The target is AGR378Cp, from Eremothecium.

Target sequence: MAGSEVARRPVQIAEFKTAVRELSQQELAAARQALEARARQLARTSERLARHVQELEQQEGEGGNLALFRTSLRENEVVLGNCRERLEAVGLEEEFRGYAGATAADGRPQKQARAHN

Starting nanobody, numbered sequentially along its chain: QVQLQESGGGLVQAGGSLRLSCAASERISDLNAVGWFRQGPGKEREFAAAINNFLEITYYADSVKGRFTISRDNDKNTVYLQMNSLKPDDTAVYYCAASRDRRTVRPFRPENYEYWGQGTQVTVSS

A model of the two together, with the target as the first chain:
Amino acid sequence: MAGSEVARRPVQIAEFKTAVRELSQQELAAARQALEARARQLARTSERLARHVQELEQQEGEGGNLALFRTSLRENEVVLGNCRERLEAVGLEEEFRGYAGATAADGRPQKQARAHN
Amino acid sequence: QVQLQESGGGLVQAGGSLRLSCAASERISDLNAVGWFRQGPGKEREFAAAINNFLEITYYADSVKGRFTISRDNDKNTVYLQMNSLKPDDTAVYYCAASRDRRTVRPFRPENYEYWGQGTQVTVSS
């Protein structure tokens, strides 16, 4: 990553929300599954890194390896946070489509369909 | 600038398999999309497959679905196109392409991509 994900986070989420609205139902489900799998992997990595940091701290470790693991842990948690934020956006879009789908399933289309914001 | 280098092309018999690689000069995760296009003799460049890294979705042209698989290896900074059950109609120059534009959801058109490799020839004989 040439640029920091932290530095780009607000712009990325706004663009992501816009793009999600254009996804088909199958595409939205695929994105959700991919994001969930990534979040699980990142969470496991954070747990492993946190254990290594704790072990090194108990050994008086303020050396280069401890600093490396602390940095890796922080970066991993930022990426995990970004991933969870995207999952929230997907979830909100799924809820919106469920409302719109339930309205259509009443058997009569509404005269004024609800539009995305 | 992003530089892309394709490899893995060659001559293969119909029904055979080939794996193309696209090495990038930047991290694959920094690119919104990476795709493969192909240009057969006398034809325009056409879409084959792509990964939208931003949305984490893969796309395939109908003509290659079930036979081609696009994948990535972030550690090697490389995107692959695994091509199985090759047919003579798959004969083409295959181009790797990349884009940083996050606004394009379905990067099916050459105009969606800013960066291009020089191409690798795939020839499928009967």
């Amino acid at each position: 990553m040439a640029g920091s994900e932290v530095a780009r986070r607000p712009v990325q989420i706004a663009e992501f929300k816009t793009a999600v609205r254009e996804l088909s139902q199958q595409e939205l489900a695929a994105a959700r599954q991919a994001l969930e799998a990534r979040a699980r992997q990142l969470a496991r990595t954070s747990e492993r890194l946190a254990r290594h940091v704790q072990e090194l701290e108990q050994q008086e470790g303020e050396g280069g390896n401890l600093a490396l693991f602390r940095t890796s842990l922080r970066e991993n948690e930022v990426v995990l946070g970004n991933c969870r934020e995207r999952l929230e956006a997907v979830g909100l879009e799924e809820e919106f489509r469920g409302y719109a789908g339930a309205t259509a399933a009443d058997g009569r289309p509404q005269k004024q369909a609800r539009a995305h914001n | 600038q992003v530089q892309l280098q394709e490899s893995g092309g060659g001559l293969v018999q119909a029904g055979g398999s080939l794996r193309l690689s696209c090495a990038a000069s930047e991290r694959i995760s920094d690119l919104n999309a990476v795709g493969w296009f192909r240009q057969g003799p006398g034809k325009e460049r056409e879409f084959a497959a792509a990964i939208n890294n931003f949305l984490e979705i893969t796309y395939y042209a109908d003509s290659v679905k079930g036979r081609f698989t696009i994948s990535r290896d972030n550690d090697k900074n490389t995107v692959y196109l695994q091509m199985n059950s090759l047919k003579p109609d798959d004969t083409a120059v295959y181009y790797c392409a990349a884009s940083r534009d996050r606004r394009t959801v379905r990067p099916f058109r050459p105009e969606n991509y800013e960066y291009w490799g020089q191409g690798t020839q795939v020839t499928v004989s009967s």

All structures here are computed rather than measured, so every effect on binding is a prediction.

Predicted affinity following Arg102Ser, in the binder's CDR3, turns out lower. The arginine sits close to the target's Arg8, so removing its positive charge might seem to relieve a repulsion. With serine, however, the binder has no reliable placement on the target. The arginine apparently contributes something that its starting contacts do not reveal.

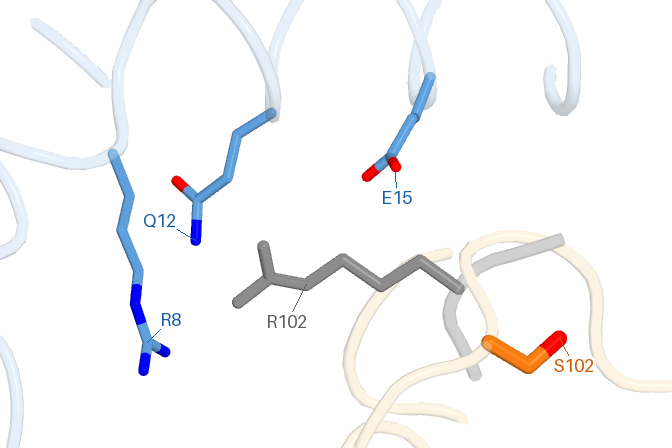
Arg102Ser overlaid on the earlier pose near target Arg8, Gln12 and Glu15, with the old side chain gray, the new one orange and target residues blue. The close-ups each come from a single predicted structure, whose polar contacts are dashed; a bond that most other predictions lack is treated as absent in the text.

For Arg109Gly, also in CDR3, modelled binding goes down. This arginine has no steady contact with the target, yet the mutant cannot be positioned with confidence. Glycine allows more backbone freedom, so the cost may come from a looser loop.

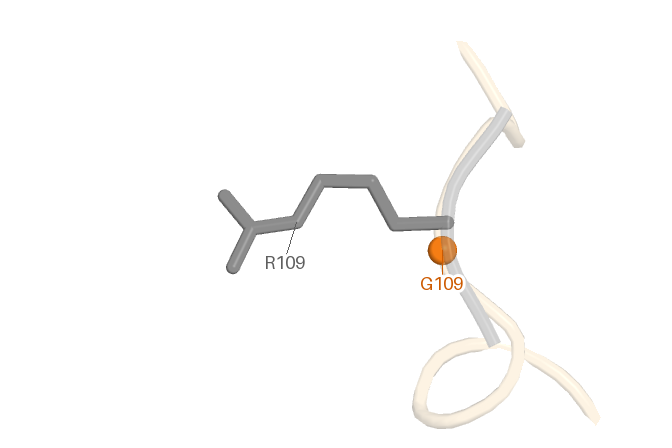
Arg109Gly, with no target residue close enough to be drawn.

In this model, Arg27Asn in CDR1 together with Phe54His in CDR2 appears to leave the binder far worse at binding the target. Binder Arg27 rests against the target's Met1. Phe54 lies against target Gln12, Glu15, Phe16 and Arg86, and its backbone hydrogen-bonds to that arginine. The mutant has no dependable pose. A more polar ring may be a poor partner for target Phe16, but the effects of the two replacements cannot be separated.

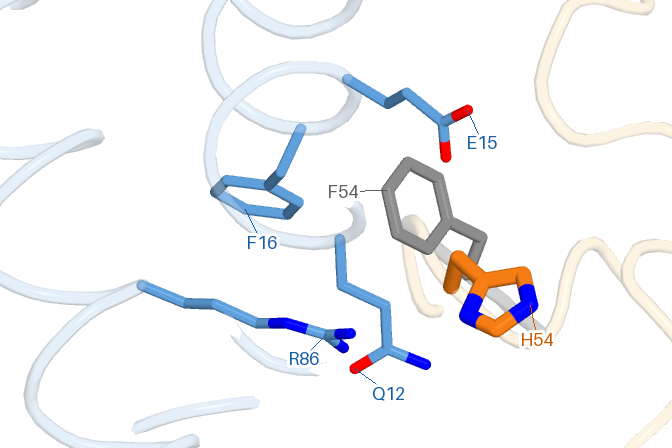
Phe54His overlaid on the earlier pose, with target Gln12, Glu15, Phe16 and Arg86.

Back in the binder's CDR3, Val105Thr is predicted to weaken binding sharply. The valine only grazes the target's Ala19, Glu22 and Leu23, yet with threonine the binding geometry becomes uncertain. The two side chains have nearly the same shape, with a hydroxyl in place of a methyl, which suggests that polarity is unwelcome beside the target's alanine and leucine.

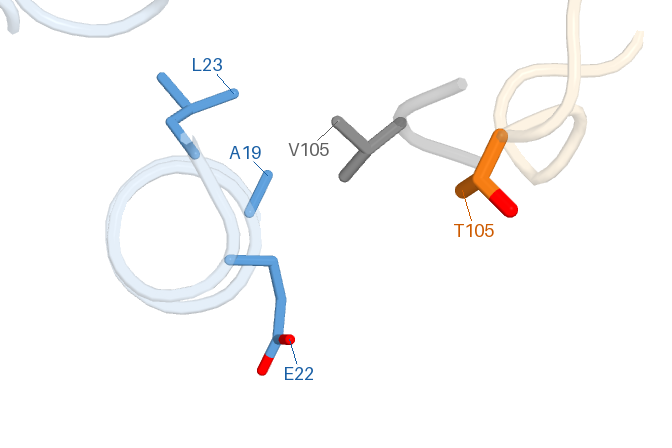
Val105Thr beside target Ala19, Glu22 and Leu23.

Introducing Arg102Lys into the binder greatly lowers its expected affinity. Lysine keeps the positive charge that sat near target Arg8, but the mutant finds no convincing pose. Since neither serine nor lysine substitutes, the position probably depends on arginine's particular reach or its flat guanidinium group, which can donate several hydrogen bonds.

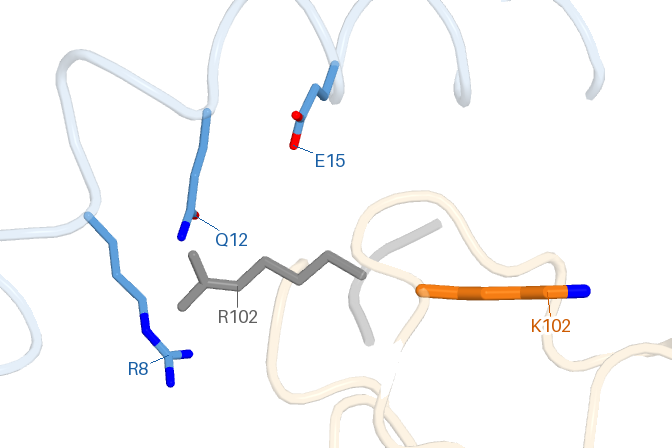
Arg102Lys near target Arg8, Gln12 and Glu15.

Val105Pro in the binder likely disfavors complex formation, and strongly. The valine's light touch on target Ala19, Glu22 and Leu23 gives way to an unresolved interface. Proline is nonpolar too, but it restricts the backbone and lacks an amide hydrogen. Taken with the threonine result, this suggests that the site needs both valine's nonpolar surface and the loop shape it permits.

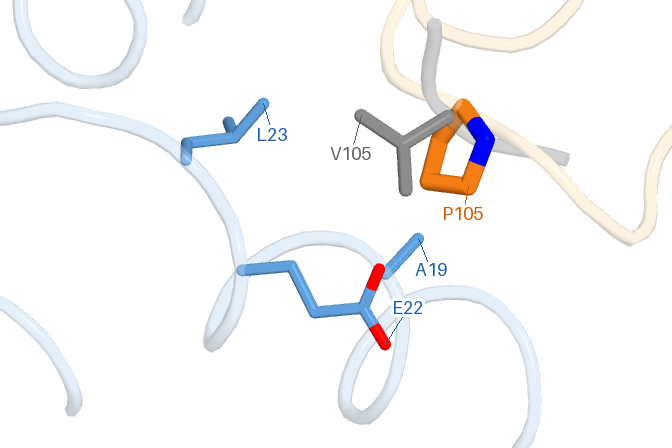
Val105Pro beside target Ala19, Glu22 and Leu23.

Computed affinity after Arg106Ile, at the next CDR3 position, comes out lower. The arginine donates a hydrogen bond to the backbone of target Glu22 and forms a salt bridge with target Glu27. Isoleucine's side chain can do neither, which plausibly explains why the mutant has no well-defined place on the target.

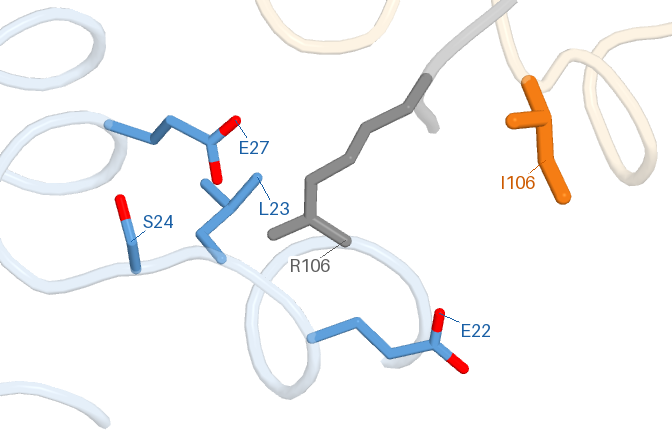
Arg106Ile overlaid on the earlier pose, with target Glu22, Leu23, Ser24 and Glu27.

With Ile57Phe in the binder's CDR2, predicted binding goes down steeply. The isoleucine nestles against target Leu23, Glu27 and Ala31, whereas the phenylalanine mutant yields no trustworthy complex. Both residues are hydrophobic, so the likely problem is fit: a broad, rigid ring may not sit where a compact branched chain does.

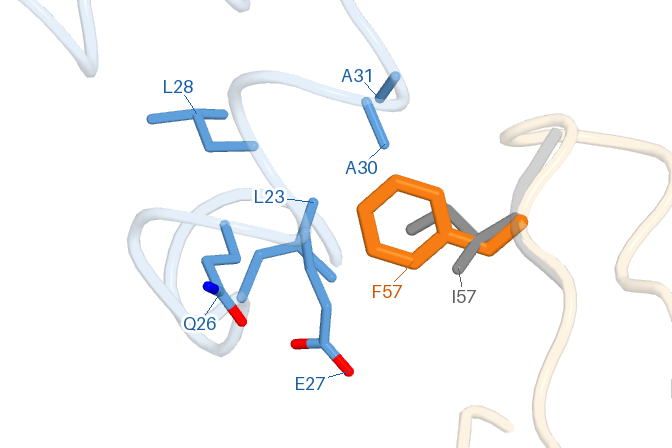
Ile57Phe overlaid on the earlier pose, with target residues including Leu23, Glu27 and Ala31.

In the model, Ile28Leu and Ser29Asn in CDR1, combined with Phe54Met in CDR2, appear to leave the binder better at binding the target. Binder position 28 has no steady contact before or after, while Asn29 brushes target Glu5 and Arg9, where serine had no lasting partner. Met54 gives up the packing on target Gln12 and Arg86, but still lies against Glu15 and Phe16 and keeps the backbone hydrogen bond to Arg86.

Elsewhere, binder Leu55 now packs against target Leu23, and binder Val105 against target Glu22. A flexible methionine may let these loops settle closer, though no single replacement can be credited. All three are carried forward in the best design so far.

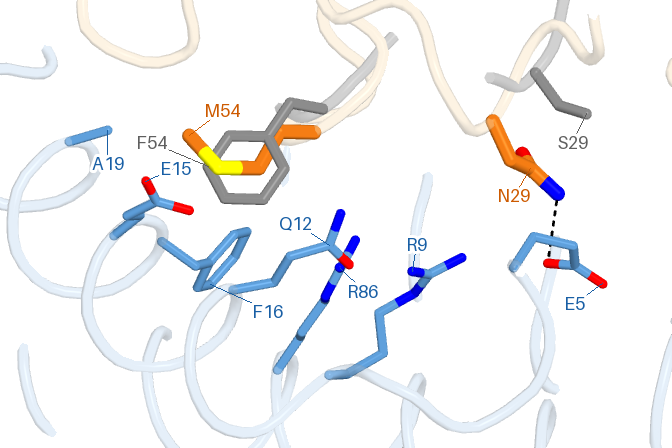
Phe54Met and Ser29Asn, with target residues including Glu5, Arg9, Glu15, Phe16 and Arg86.

Glu56Leu, in the binder's CDR2, strengthens modelled binding. The glutamate touches target Leu35 and forms a salt bridge with target Arg38. Leucine gives up that bridge and packs against Ala34, Leu35 and Arg38 instead. The pose shifts, and binder Arg102 gains a hydrogen bond to the backbone of target Arg9.

This stretch of target helix seems to reward nonpolar packing more than charge pairing. Arginine's hydrocarbon stem can serve as a packing surface, and a salt bridge often gains little once the cost of shedding water is paid. Leu56 joins the best design so far.

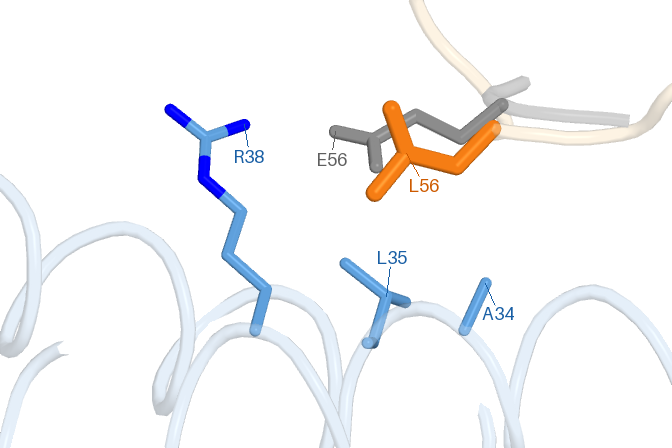
Glu56Leu against target Ala34, Leu35 and Arg38.

Introducing Asn29Tyr, Ile57Glu and Phe108Tyr, one in each CDR, greatly lowers the binder's predicted affinity. In the best design so far, Asn29 skims target Val11 and Arg38, Ile57 sits against target Leu23, Glu27 and Ala31, and Phe108 has no steady target contact. The mutant's placement is unreliable. Glu57 is a natural suspect, since it would bring a negative charge to a largely nonpolar patch beside target Glu27, but it is not tested alone.

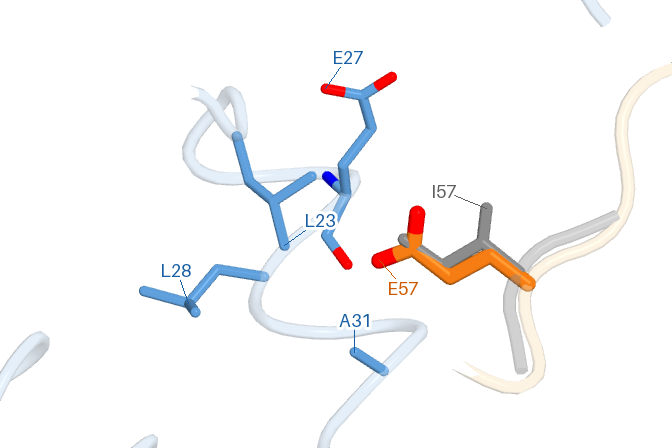
Ile57Glu overlaid on the earlier pose, with target Leu23, Glu27, Leu28 and Ala31.

Asp30Asn in the binder's CDR1 likely leaves complex formation about unaffected. Both side chains make only glancing contact with target Arg8, so the negative charge seems to add little in this pose. The best design so far keeps Asp30.

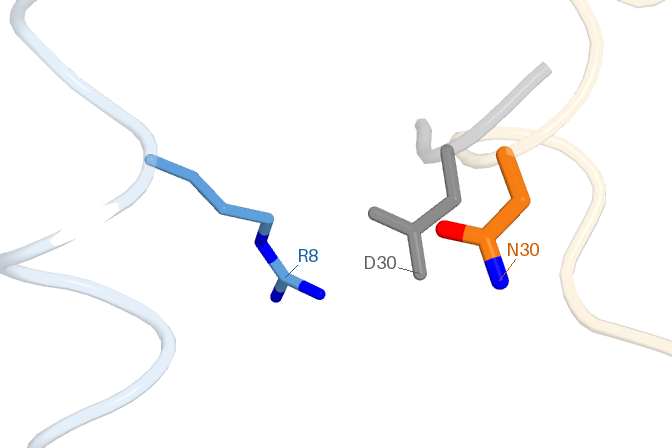
Asp30Asn beside target Arg8.

Expected affinity following Thr58Asp and Tyr59Met in CDR2, with Phe108Gly in CDR3, turns out much lower. Binder Thr58 and Phe108 have no stable target contacts, but Tyr59 both leans on target Glu27 and hydrogen-bonds to it. No clear pose emerges for the mutant. Methionine lacks the tyrosine's hydroxyl and ring, although the added charge at 58 or a more flexible loop at 108 could also be responsible.

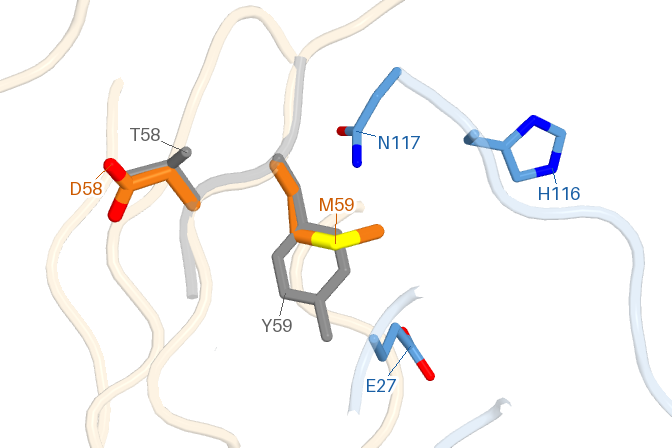
Tyr59Met and Thr58Asp overlaid on the earlier pose, with target Glu27, His116 and Asn117.

For Arg106His in the binder, computed binding drops a long way. The arginine still links the backbone of target Glu22 with the carboxylate of target Glu27, and without it the binder's position is uncertain. Histidine can form hydrogen bonds, but it is shorter and mostly uncharged at neutral pH. Together with the isoleucine result, this points to a need for a long, positively charged donor.

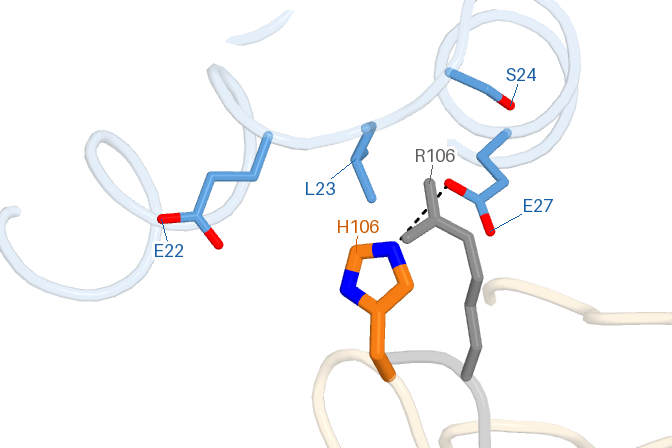
Arg106His near target Glu22, Leu23, Ser24 and Glu27.

In this model, Glu26Ala in CDR1, with Leu56Phe and Tyr59Ser in CDR2, appears to make the binder far worse at binding the target. Beforehand, binder Glu26 lightly touches target Arg8, Leu56 covers target Ala34, Leu35 and Arg38, and Tyr59 engages target Glu27. The mutant has no credible docking arrangement. Phenylalanine may crowd the helix, and serine is probably too short to stand in for tyrosine, but their separate costs are unknown.

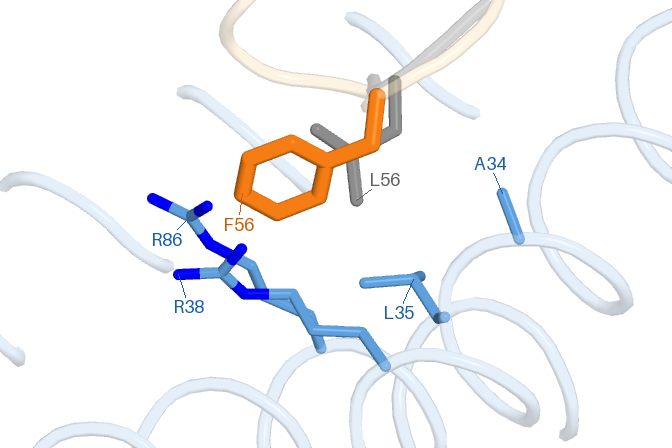
Leu56Phe beside target Ala34, Leu35, Arg38 and Arg86.

Asn32Ala in CDR1, paired with Glu114Asp in CDR3, is predicted to strengthen binding. Neither binder position touches the target steadily, before or after, though binder Asp30 now packs against target Ala7. The contacts do not explain the gain well; an indirect adjustment of the loops is possible. Both replacements are kept.

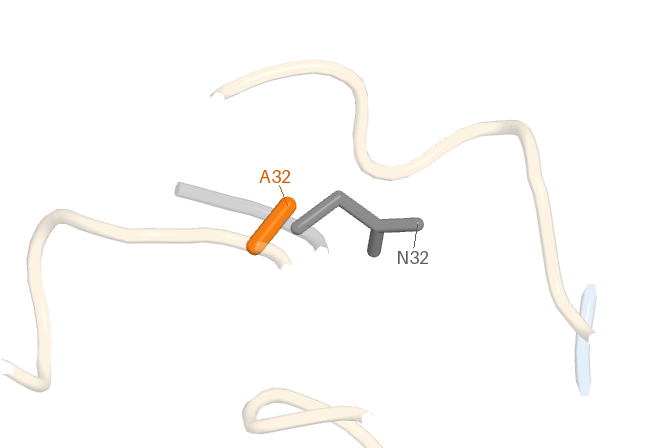
Asn32Ala, with no target residue close enough to be drawn.

The best design overall carries Ile28Leu, Ser29Asn, Asn32Ala, Phe54Met, Glu56Leu and Glu114Asp. It has a confidently modelled interface and is predicted to bind far better than the starting nanobody.

Final sequence: QVQLQESGGGLVQAGGSLRLSCAASERLNDLAAVGWFRQGPGKEREFAAAINNMLLITYYADSVKGRFTISRDNDKNTVYLQMNSLKPDDTAVYYCAASRDRRTVRPFRPENYDYWGQGTQVTVSS

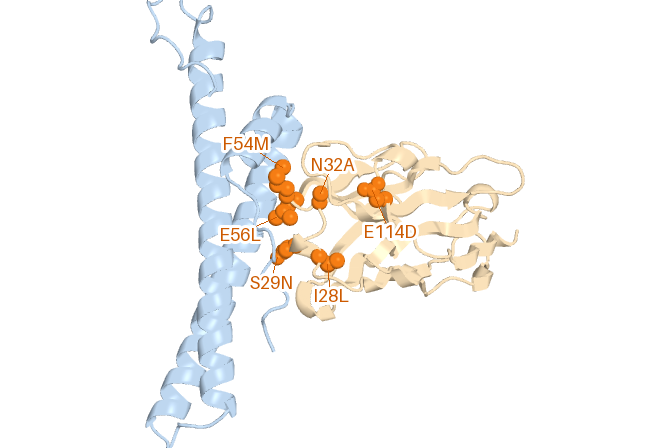
The whole final complex, with the target pale blue, the binder pale orange and side chains that differ from the start as orange spheres.

Against this target, the predictions favor a hydrophobic CDR2 of moderate bulk laid along the helices. Binder Met54 covers target Val11, Glu15 and Phe16, with its backbone bonded to Arg86, and binder Leu55 covers target Phe16, Ala19 and Leu23. Position 56 prefers leucine to glutamate against target Ala34, Leu35 and Arg38, while position 57 suits isoleucine against target Leu23, Glu27 and Ala31. In CDR3, valine at 105 supplies a small nonpolar contact with target Ala19.

They also favor keeping the polar anchors. Binder Arg106 bridges target Glu27 and the Glu22 backbone. Binder Tyr59 hydrogen-bonds to the same Glu27, though it is only ever replaced alongside other residues. In the final model, binder Arg102 pairs with target Glu15 and bonds to the Arg9 backbone, despite the like charge nearby. CDR1 holds the target's N-terminal loop: binder Glu26 pairs with target Arg8, and binder Arg27, Asn29 and Asp30 bond to the backbone at target Glu5, Val6, Arg8 and Arg9. The framework's Asn74 also hydrogen-bonds to target Glu5.

The predictions argue against phenylalanine at binder position 57, threonine or proline at 105, and giving up arginine at 102, 106 or 109. Even conservative replacements can be costly in these models, and a residue with little or no target contact is not necessarily free to change.